Biochemist: The target is a MerR family transcriptional regulator from Kitasatospora phosalacinea.

Target sequence: MREIKPEPPPEGLTIAEAAEWTGVSVHTLRYYERAGLVVTGIDRTPGGRRRYHHRDLRWIDVCTRLRATGMPIRTLRRYADLVAAGVGNEPERLALLESHRAEVAERLAELGAHLAAIDHKVTTYRARLAEGSAEGLWAPAPLEAPPEAPVDEPLNKP

Starting nanobody, numbered sequentially: EVQLVESGGGTVQPGGSLRLSCEVSGTGYIFLVAGWDRQAPGKQRELVATIDKNGLTDYADSVKGRFAISRDKDKNTVYLEMNNLKPEDTAVYYCDVGYRYRGSFPAYESWGQGTQVTVSS

Predicted complex (target, then binder):
Amino acid sequence: MREIKPEPPPEGLTIAEAAEWTGVSVHTLRYYERAGLVVTGIDRTPGGRRRYHHRDLRWIDVCTRLRATGMPIRTLRRYADLVAAGVGNEPERLALLESHRAEVAERLAELGAHLAAIDHKVTTYRARLAEGSAEGLWAPAPLEAPPEAPVDEPLNKP
Amino acid sequence: EVQLVESGGGTVQPGGSLRLSCEVSGTGYIFLVAGWDRQAPGKQRELVATIDKNGLTDYADSVKGRFAISRDKDKNTVYLEMNNLKPEDTAVYYCDVGYRYRGSFPAYESWGQGTQVTVSS
């Protein structure tokens, strides 16, 4: 998302055009509005159709970027309410963002552990291929023995 | 899939109390945040109370000191204790939960169907 997005025309965008501009579905835009996230207020034509102006699209883009960080909708709604309330609550906004930062850091650590597990496998295969000894890596046992019957025993839990 | 069942709504006189429950069912999810919204007829949906995974709470100004949110991790249930109820508290109350799965980045949401609270003299 490093591209500079084109400025919308003065009449604004339809919901379909706004979905393309913001990169979310029409369903998501309707959901954002219903959830109270679109604090800029969406204009409507005399026929009742939504018109998204540049300020609306930039705000929706902020919401979409925050959602991409894994921010729950409830947390994002609180942030939106603080913004809509105006100046003076910046410490509350900061506290909300700091709490979410900590959660993102936890998710990053989890992914890091998964990466380390894959790195171990990659390192093993590279070493064995360089030696010419890769043929023993994970060779399943023959199935001629009586297979263990399906049992009611509980599965091992992680 | 995480599913929610709200209960505990009803009709009370002004000054009365109610306890709403939101039972969260599902496996393999990691709780992030939950809370209660309310919506009165003809009005916009309002955030009432929030509780995060660390037990930190937040409230709308209109309910501070009267409502208390809590979570019982053993029962997977989020509660809203509502005291000193006023006619202005009449609304459908909705529980929601934000969650994720281990090793996954996106957050997901589930909403309850709502429970009616009516405060009438």

Structural biologist: Every structure and binding outcome here is computed, and none is measured.

Biochemist: The first design puts threonine in place of the nanobody's Val33 in CDR1, with proline in place of Arg102 and glutamate in place of Tyr108 in CDR3. What happens?

Structural biologist: Predicted binding is reduced. Threonine keeps valine's contacts with the target's Pro72 and Arg74, but its hydroxyl may suit that partly nonpolar surface less well. The other positions contribute little contact. The starting design remains the reference.

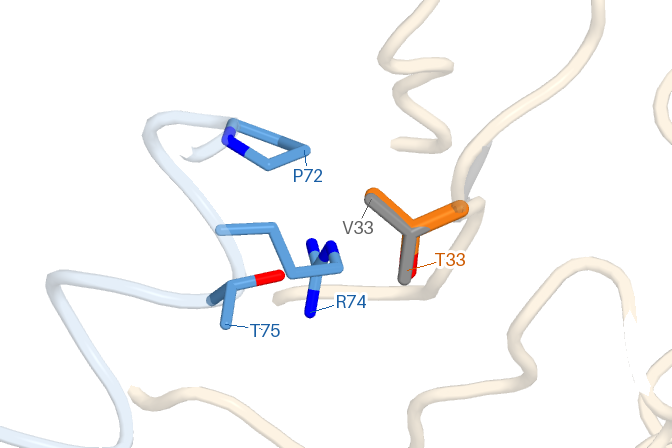
Threonine in place of Val33 near Pro72 and Arg74, with the old side chain gray, the new one orange and target residues blue. Throughout, dashed lines are the polar contacts of just the one model drawn; a bond that most other predictions lack is treated as absent in the text.

Biochemist: What about serine in place of Ala34 in CDR1 and tyrosine in place of Asn54 in CDR2?

Structural biologist: The modelled interaction gets stronger. Asn54 has no lasting contact, whereas tyrosine lies along the target's helix at Ser99, Ala102 and Glu103, hydrogen bonding to its backbone and to Glu106. That probably explains the gain, since position 34 only grazes the target's Arg74 either way. Both changes enter the reference.

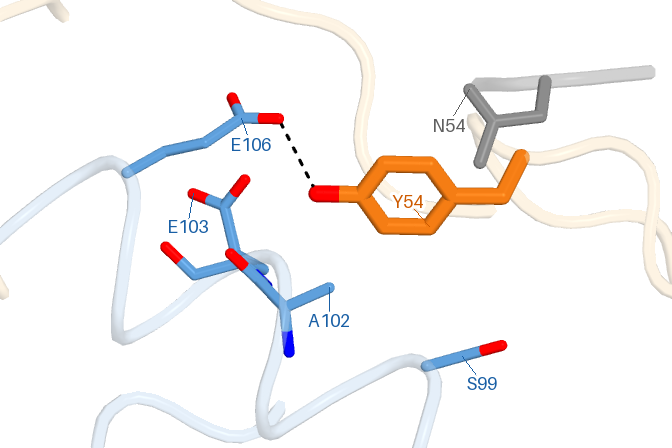
Tyrosine in place of Asn54, with target Ser99, Ala102, Glu103 and Glu106.

Biochemist: And leucine in place of Asp52 with asparagine in place of Lys53, both in CDR2?

Structural biologist: The pair is expected to hurt. Leucine reaches the target's Leu96 but gives up aspartate's hydrogen bond to Ser99. Neutral asparagine loses lysine's salt bridges to the target's Glu103 and Glu106. The added nonpolar contact apparently cannot compensate.

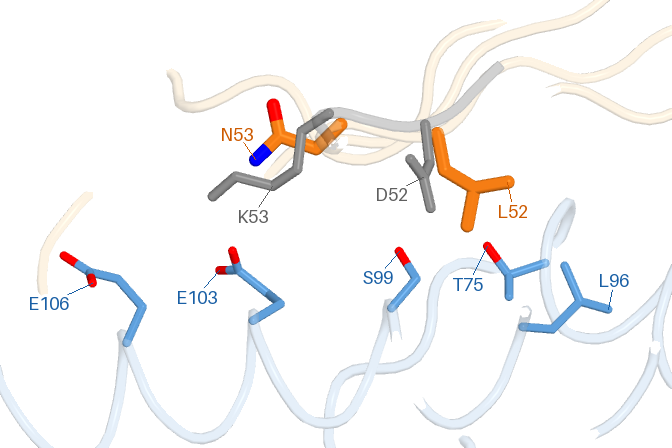
Leucine in place of Asp52 and asparagine in place of Lys53, near target Leu96, Ser99, Glu103 and Glu106.

Biochemist: Tryptophan in place of Gly35 in CDR1, glutamate in place of Asp52, and tyrosine in place of Phe105 in CDR3?

Structural biologist: Predicted binding is greatly reduced, with no reliable placement of the nanobody. In the reference, Gly35 sits beside the target's Arg74 and Phe105 rests against its Thr69. Crowding by tryptophan is plausible, but any of the changes could contribute.

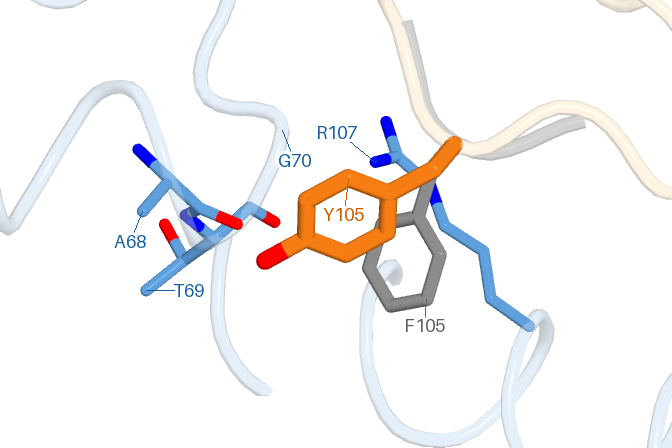
Tyrosine in place of Phe105, overlaid on the reference pose near target Ala68, Thr69 and Gly70.

Biochemist: How about proline in place of Ile30 in CDR1, alanine in place of Asp58 in CDR2, and asparagine in place of Ser104 in CDR3?

Structural biologist: The modelled interaction gets much weaker, and the pose is uncertain. Alanine cannot keep Asp58's salt bridge to the target's Arg78, while proline might distort CDR1. Ile30 and Ser104 have only marginal contacts, and the cause is unresolved.

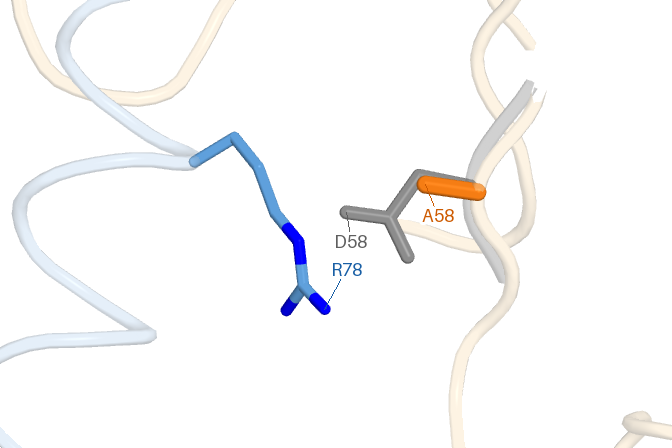
Alanine in place of Asp58, overlaid on the reference pose beside target Arg78.

Biochemist: Suppose we have glycine in place of Asp58 and leucine in place of Gly103 in CDR3?

Structural biologist: That is expected to hurt badly, and no dependable complex emerges. Besides removing the charge facing the target's Arg78, it adds bulk where Gly103's backbone hydrogen bonds to the target's Glu110. The loop may need glycine's flexibility there.

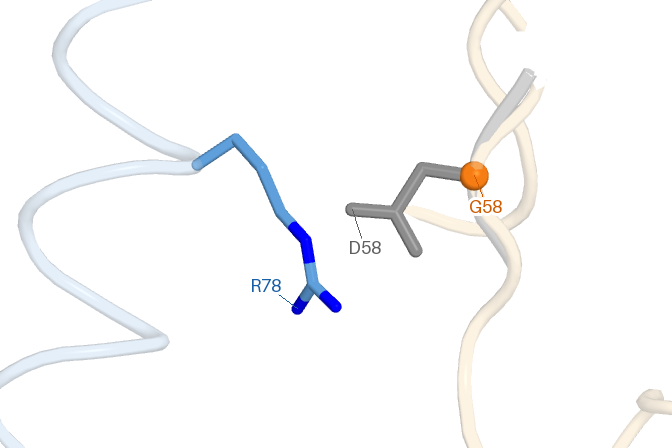
Glycine in place of Asp58, overlaid on the reference pose beside target Arg78.

Biochemist: Arginine in place of Tyr54, phenylalanine in place of Tyr59 in CDR2, and arginine in place of Phe105?

Structural biologist: Predicted binding falls sharply, leaving no trustworthy pose. The rings lying against the target's Ala102 and Thr69 both become flexible, charged chains, which likely fit poorly. Tyr59 only brushes the target's Arg78 in the reference.

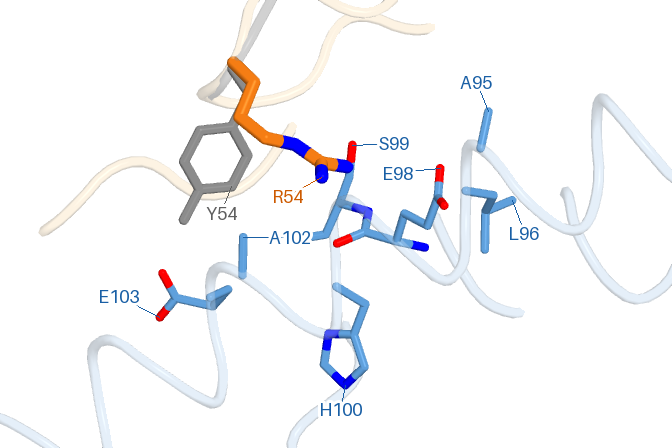
Arginine in place of Tyr54, overlaid on the reference pose near target Ser99, Ala102 and Glu103.

Biochemist: What of tyrosine in place of both Ile30 and Asp58?

Structural biologist: The modelled interaction is far weaker. Tyr30 finds no stable partner, and Tyr58 touches the target's Arg78 without a salt bridge. Hydrogen bonds to the target's Arg74 and Ile73 also disappear, so the added bulk may shift the fit.

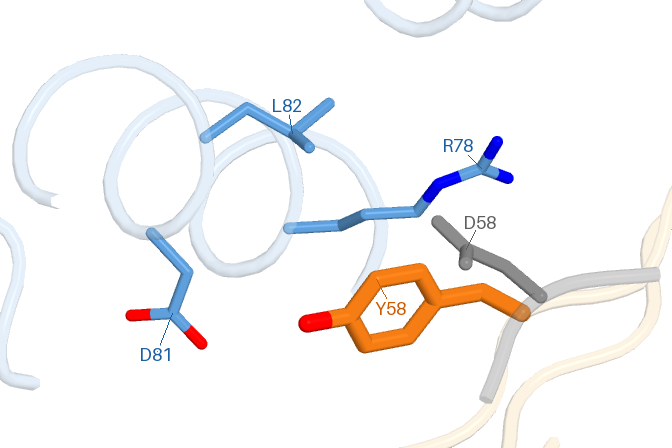
Tyrosine in place of Asp58, with target Arg78, Asp81 and Leu82.

Biochemist: Arginine in place of Lys53 and threonine in place of Asp58?

Structural biologist: Predicted binding is essentially unchanged, so the reference stays. Arginine preserves the salt bridges to the target's Glu103 and Glu106. Threonine hydrogen bonds to its Arg78, as does the backbone of the nanobody's Tyr59. A negative charge at position 58 appears dispensable.

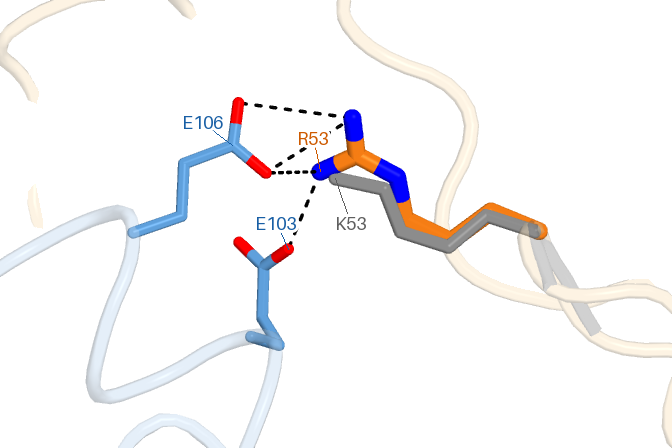
Arginine in place of Lys53, with target Glu103 and Glu106.

Biochemist: Now serine in place of Asp58, proline in place of Arg102, and glutamate in place of Tyr108?

Structural biologist: Together they are expected to help, and become the reference. Serine trades the salt bridge with the target's Arg78 for a hydrogen bond, and Tyr59's backbone bonds there too. Threonine does likewise, though, and the CDR3 changes add no contacts of their own, so the gain is not fully explained. Their presence here does make Thr33 the likelier problem in the first design.

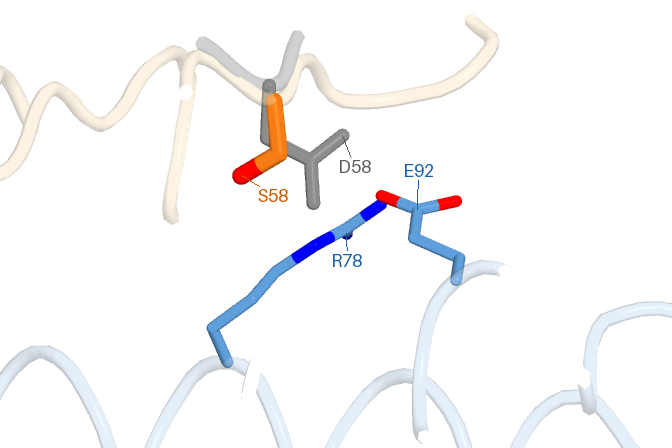
Serine in place of Asp58, with target Arg78 and Glu92.

Biochemist: Serine in place of Leu32 and threonine in place of Ser34 in CDR1, plus leucine in place of Asp96 in CDR3?

Structural biologist: The modelled interaction weakens greatly, with no convincing pose. Leu32 normally covers the target's Pro72 and Glu103, and Asp96 forms a salt bridge with its Arg74. Putting a polar group at the nonpolar contact and a nonpolar group at the charged one probably suits neither.

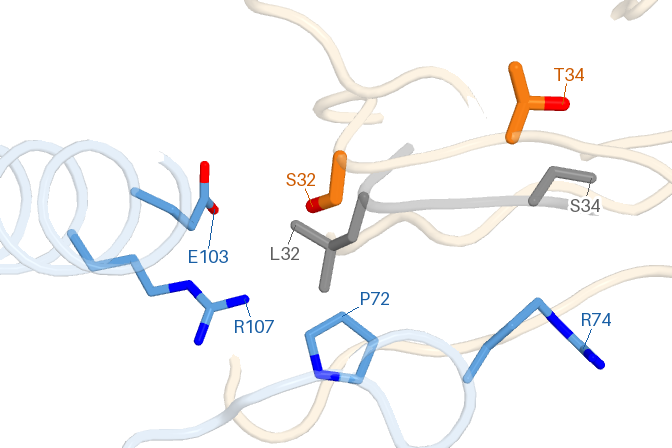
Serine in place of Leu32 and threonine in place of Ser34, near target Pro72, Arg74 and Glu103.

Biochemist: Aspartate in place of Ser34, with tyrosine in place of Arg100 in CDR3?

Structural biologist: Predicted binding is much reduced. Arg100 bridges the target's Glu103 and Glu110, whereas tyrosine offers a hydrogen bond to Glu103 and contact with Arg107. Nearby CDR3 backbone bonds vanish too. Asp34 gains no salt bridge with the target's Arg74 to offset this.

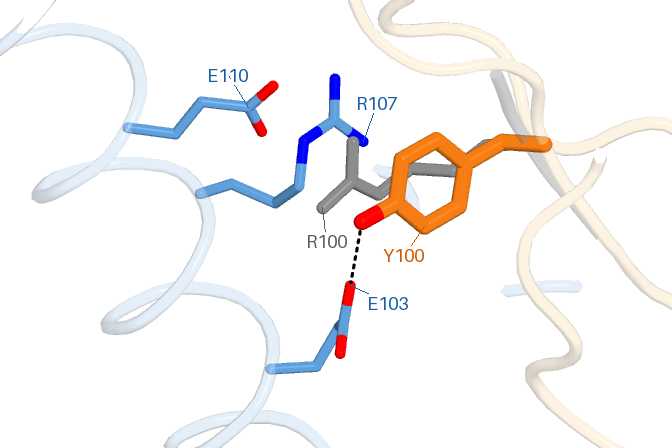
Tyrosine in place of Arg100, with target Glu103, Arg107 and Glu110.

Biochemist: Glycine in place of Ser58 and lysine in place of Ala107 in CDR3?

Structural biologist: Predicted binding is improved, making this the reference. Both positions actually lose contact, with the target's Arg78 and Pro72 respectively. However, the nanobody's Pro106 now meets the target's Gly70 and Arg107 as Phe105 leaves that arginine, so CDR3 may settle better. Tolerance of Gly58 also points to Leu103 as the earlier difficulty, although the backgrounds differ.

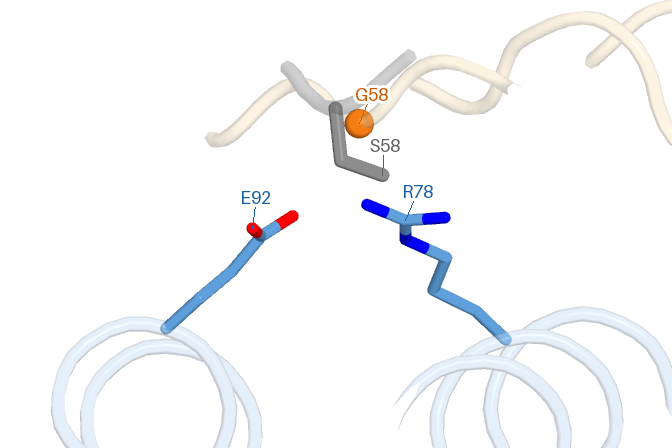
Glycine in place of Ser58, with target Arg78 and Glu92.

Biochemist: Proline in place of Asp52 and isoleucine in place of Leu56, both in CDR2?

Structural biologist: The modelled interaction gets weaker. Proline loses the hydrogen bond to the target's Ser99, and isoleucine largely gives up leucine's contact with its Ala95 and Leu96. Tyr54 also loses some of its hold on that helix, suggesting an altered loop shape.

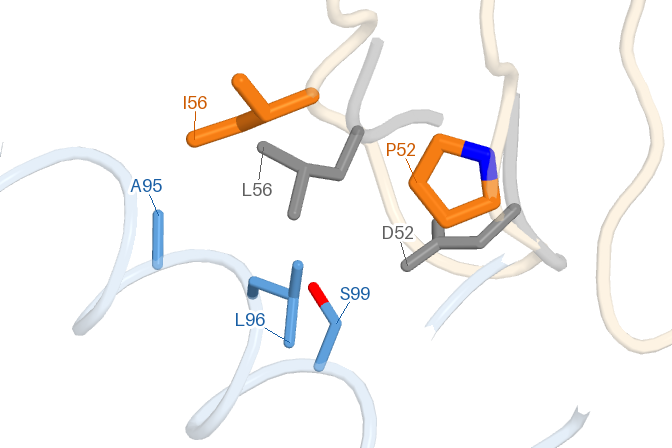
Proline in place of Asp52 and isoleucine in place of Leu56, near target Ala95, Leu96 and Ser99.

Biochemist: Isoleucine in place of Leu32, phenylalanine in place of Leu56, and tryptophan in place of Glu109 in CDR3?

Structural biologist: These are expected to hurt severely, and the nanobody cannot be placed reliably. Both leucines fit against the target in the reference, so shape may matter as much as hydrophobicity. Tryptophan also adds bulk where Glu109 just skims the target's Ile73.

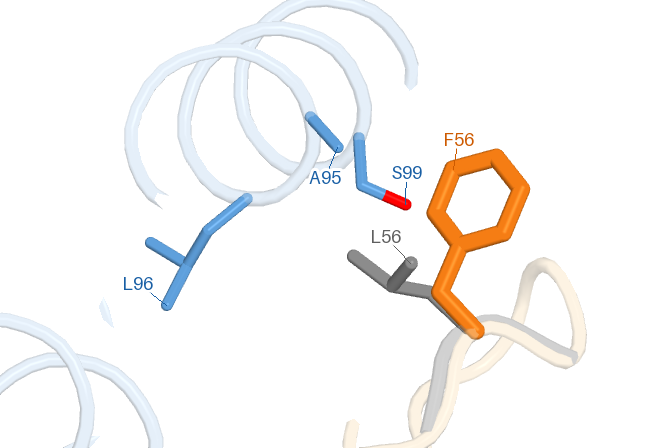
Phenylalanine in place of Leu56, overlaid on the reference pose near target Ala95, Leu96 and Ser99.

Biochemist: Tyrosine in place of Gly35 and tryptophan in place of Asp96?

Structural biologist: Predicted binding drops steeply, without a credible pose. Both positions border the target's Arg74, so the rings probably crowd it while also removing its salt bridge with Asp96.

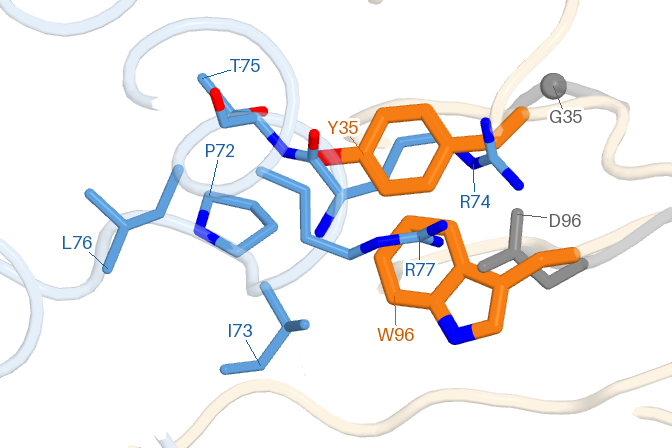
Tyrosine in place of Gly35 and tryptophan in place of Asp96, overlaid on the reference pose around target Arg74.

Biochemist: Isoleucine in place of Thr57 in CDR2 and tyrosine in place of Glu108?

Structural biologist: The modelled interaction stays about the same, and the reference is kept. Either residue at 57 only grazes the target's Glu92, and neither at 108 makes lasting contact.

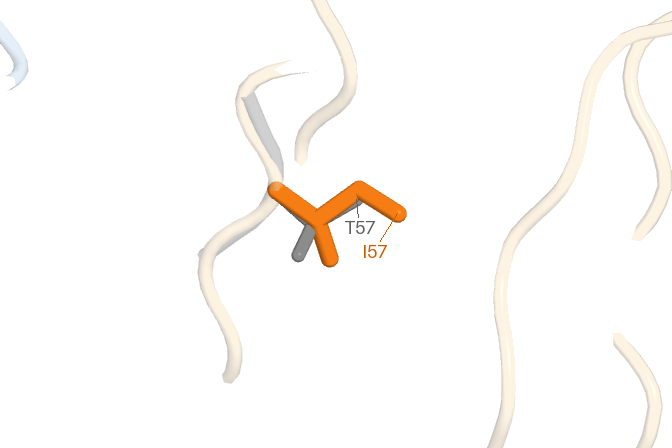
Isoleucine in place of Thr57, with no target residue close enough to show.

Biochemist: Which design is best overall?

Structural biologist: The one carrying Ser34, Tyr54, Gly58, Pro102, Lys107 and Glu108. Its interface is modelled confidently, and predicted binding is far better than at the start.

Its sequence is: EVQLVESGGGTVQPGGSLRLSCEVSGTGYIFLVSGWDRQAPGKQRELVATIDKYGLTGYADSVKGRFAISRDKDKNTVYLEMNNLKPEDTAVYYCDVGYRYPGSFPKEESWGQGTQVTVSS

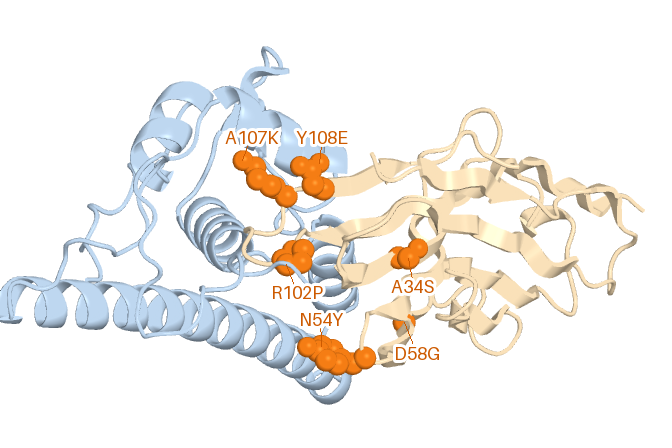
The final complex, with the target pale blue, the nanobody pale orange and changed side chains as orange spheres.

Biochemist: So what does this target want from a binder?

Structural biologist: The predictions favor complementary charges on two patches. The target's Arg74 and Arg77 take the nanobody's framework Asp37, with Asp96 and Thr50 also holding Arg74. The target's Glu103, Glu106 and Glu110 take positive side chains: lysine or arginine at 53, and arginine at 100.

Around these, they favor the nanobody's Tyr54 and Asp52 along the target helix near Ser99, Leu56 against the target's Ala95 and Leu96, and Leu32, Val33, Phe105 and Pro106 over the target's stretch from Ala68 to Arg74. Position 58 can be small and uncharged.

Since the changes come in groups, individual roles remain inferences. Still, the predictions argue against bulk at nanobody positions 35, 58 and 103, reshaping its contacting leucines, or removing the charges at 53, 96 and 100.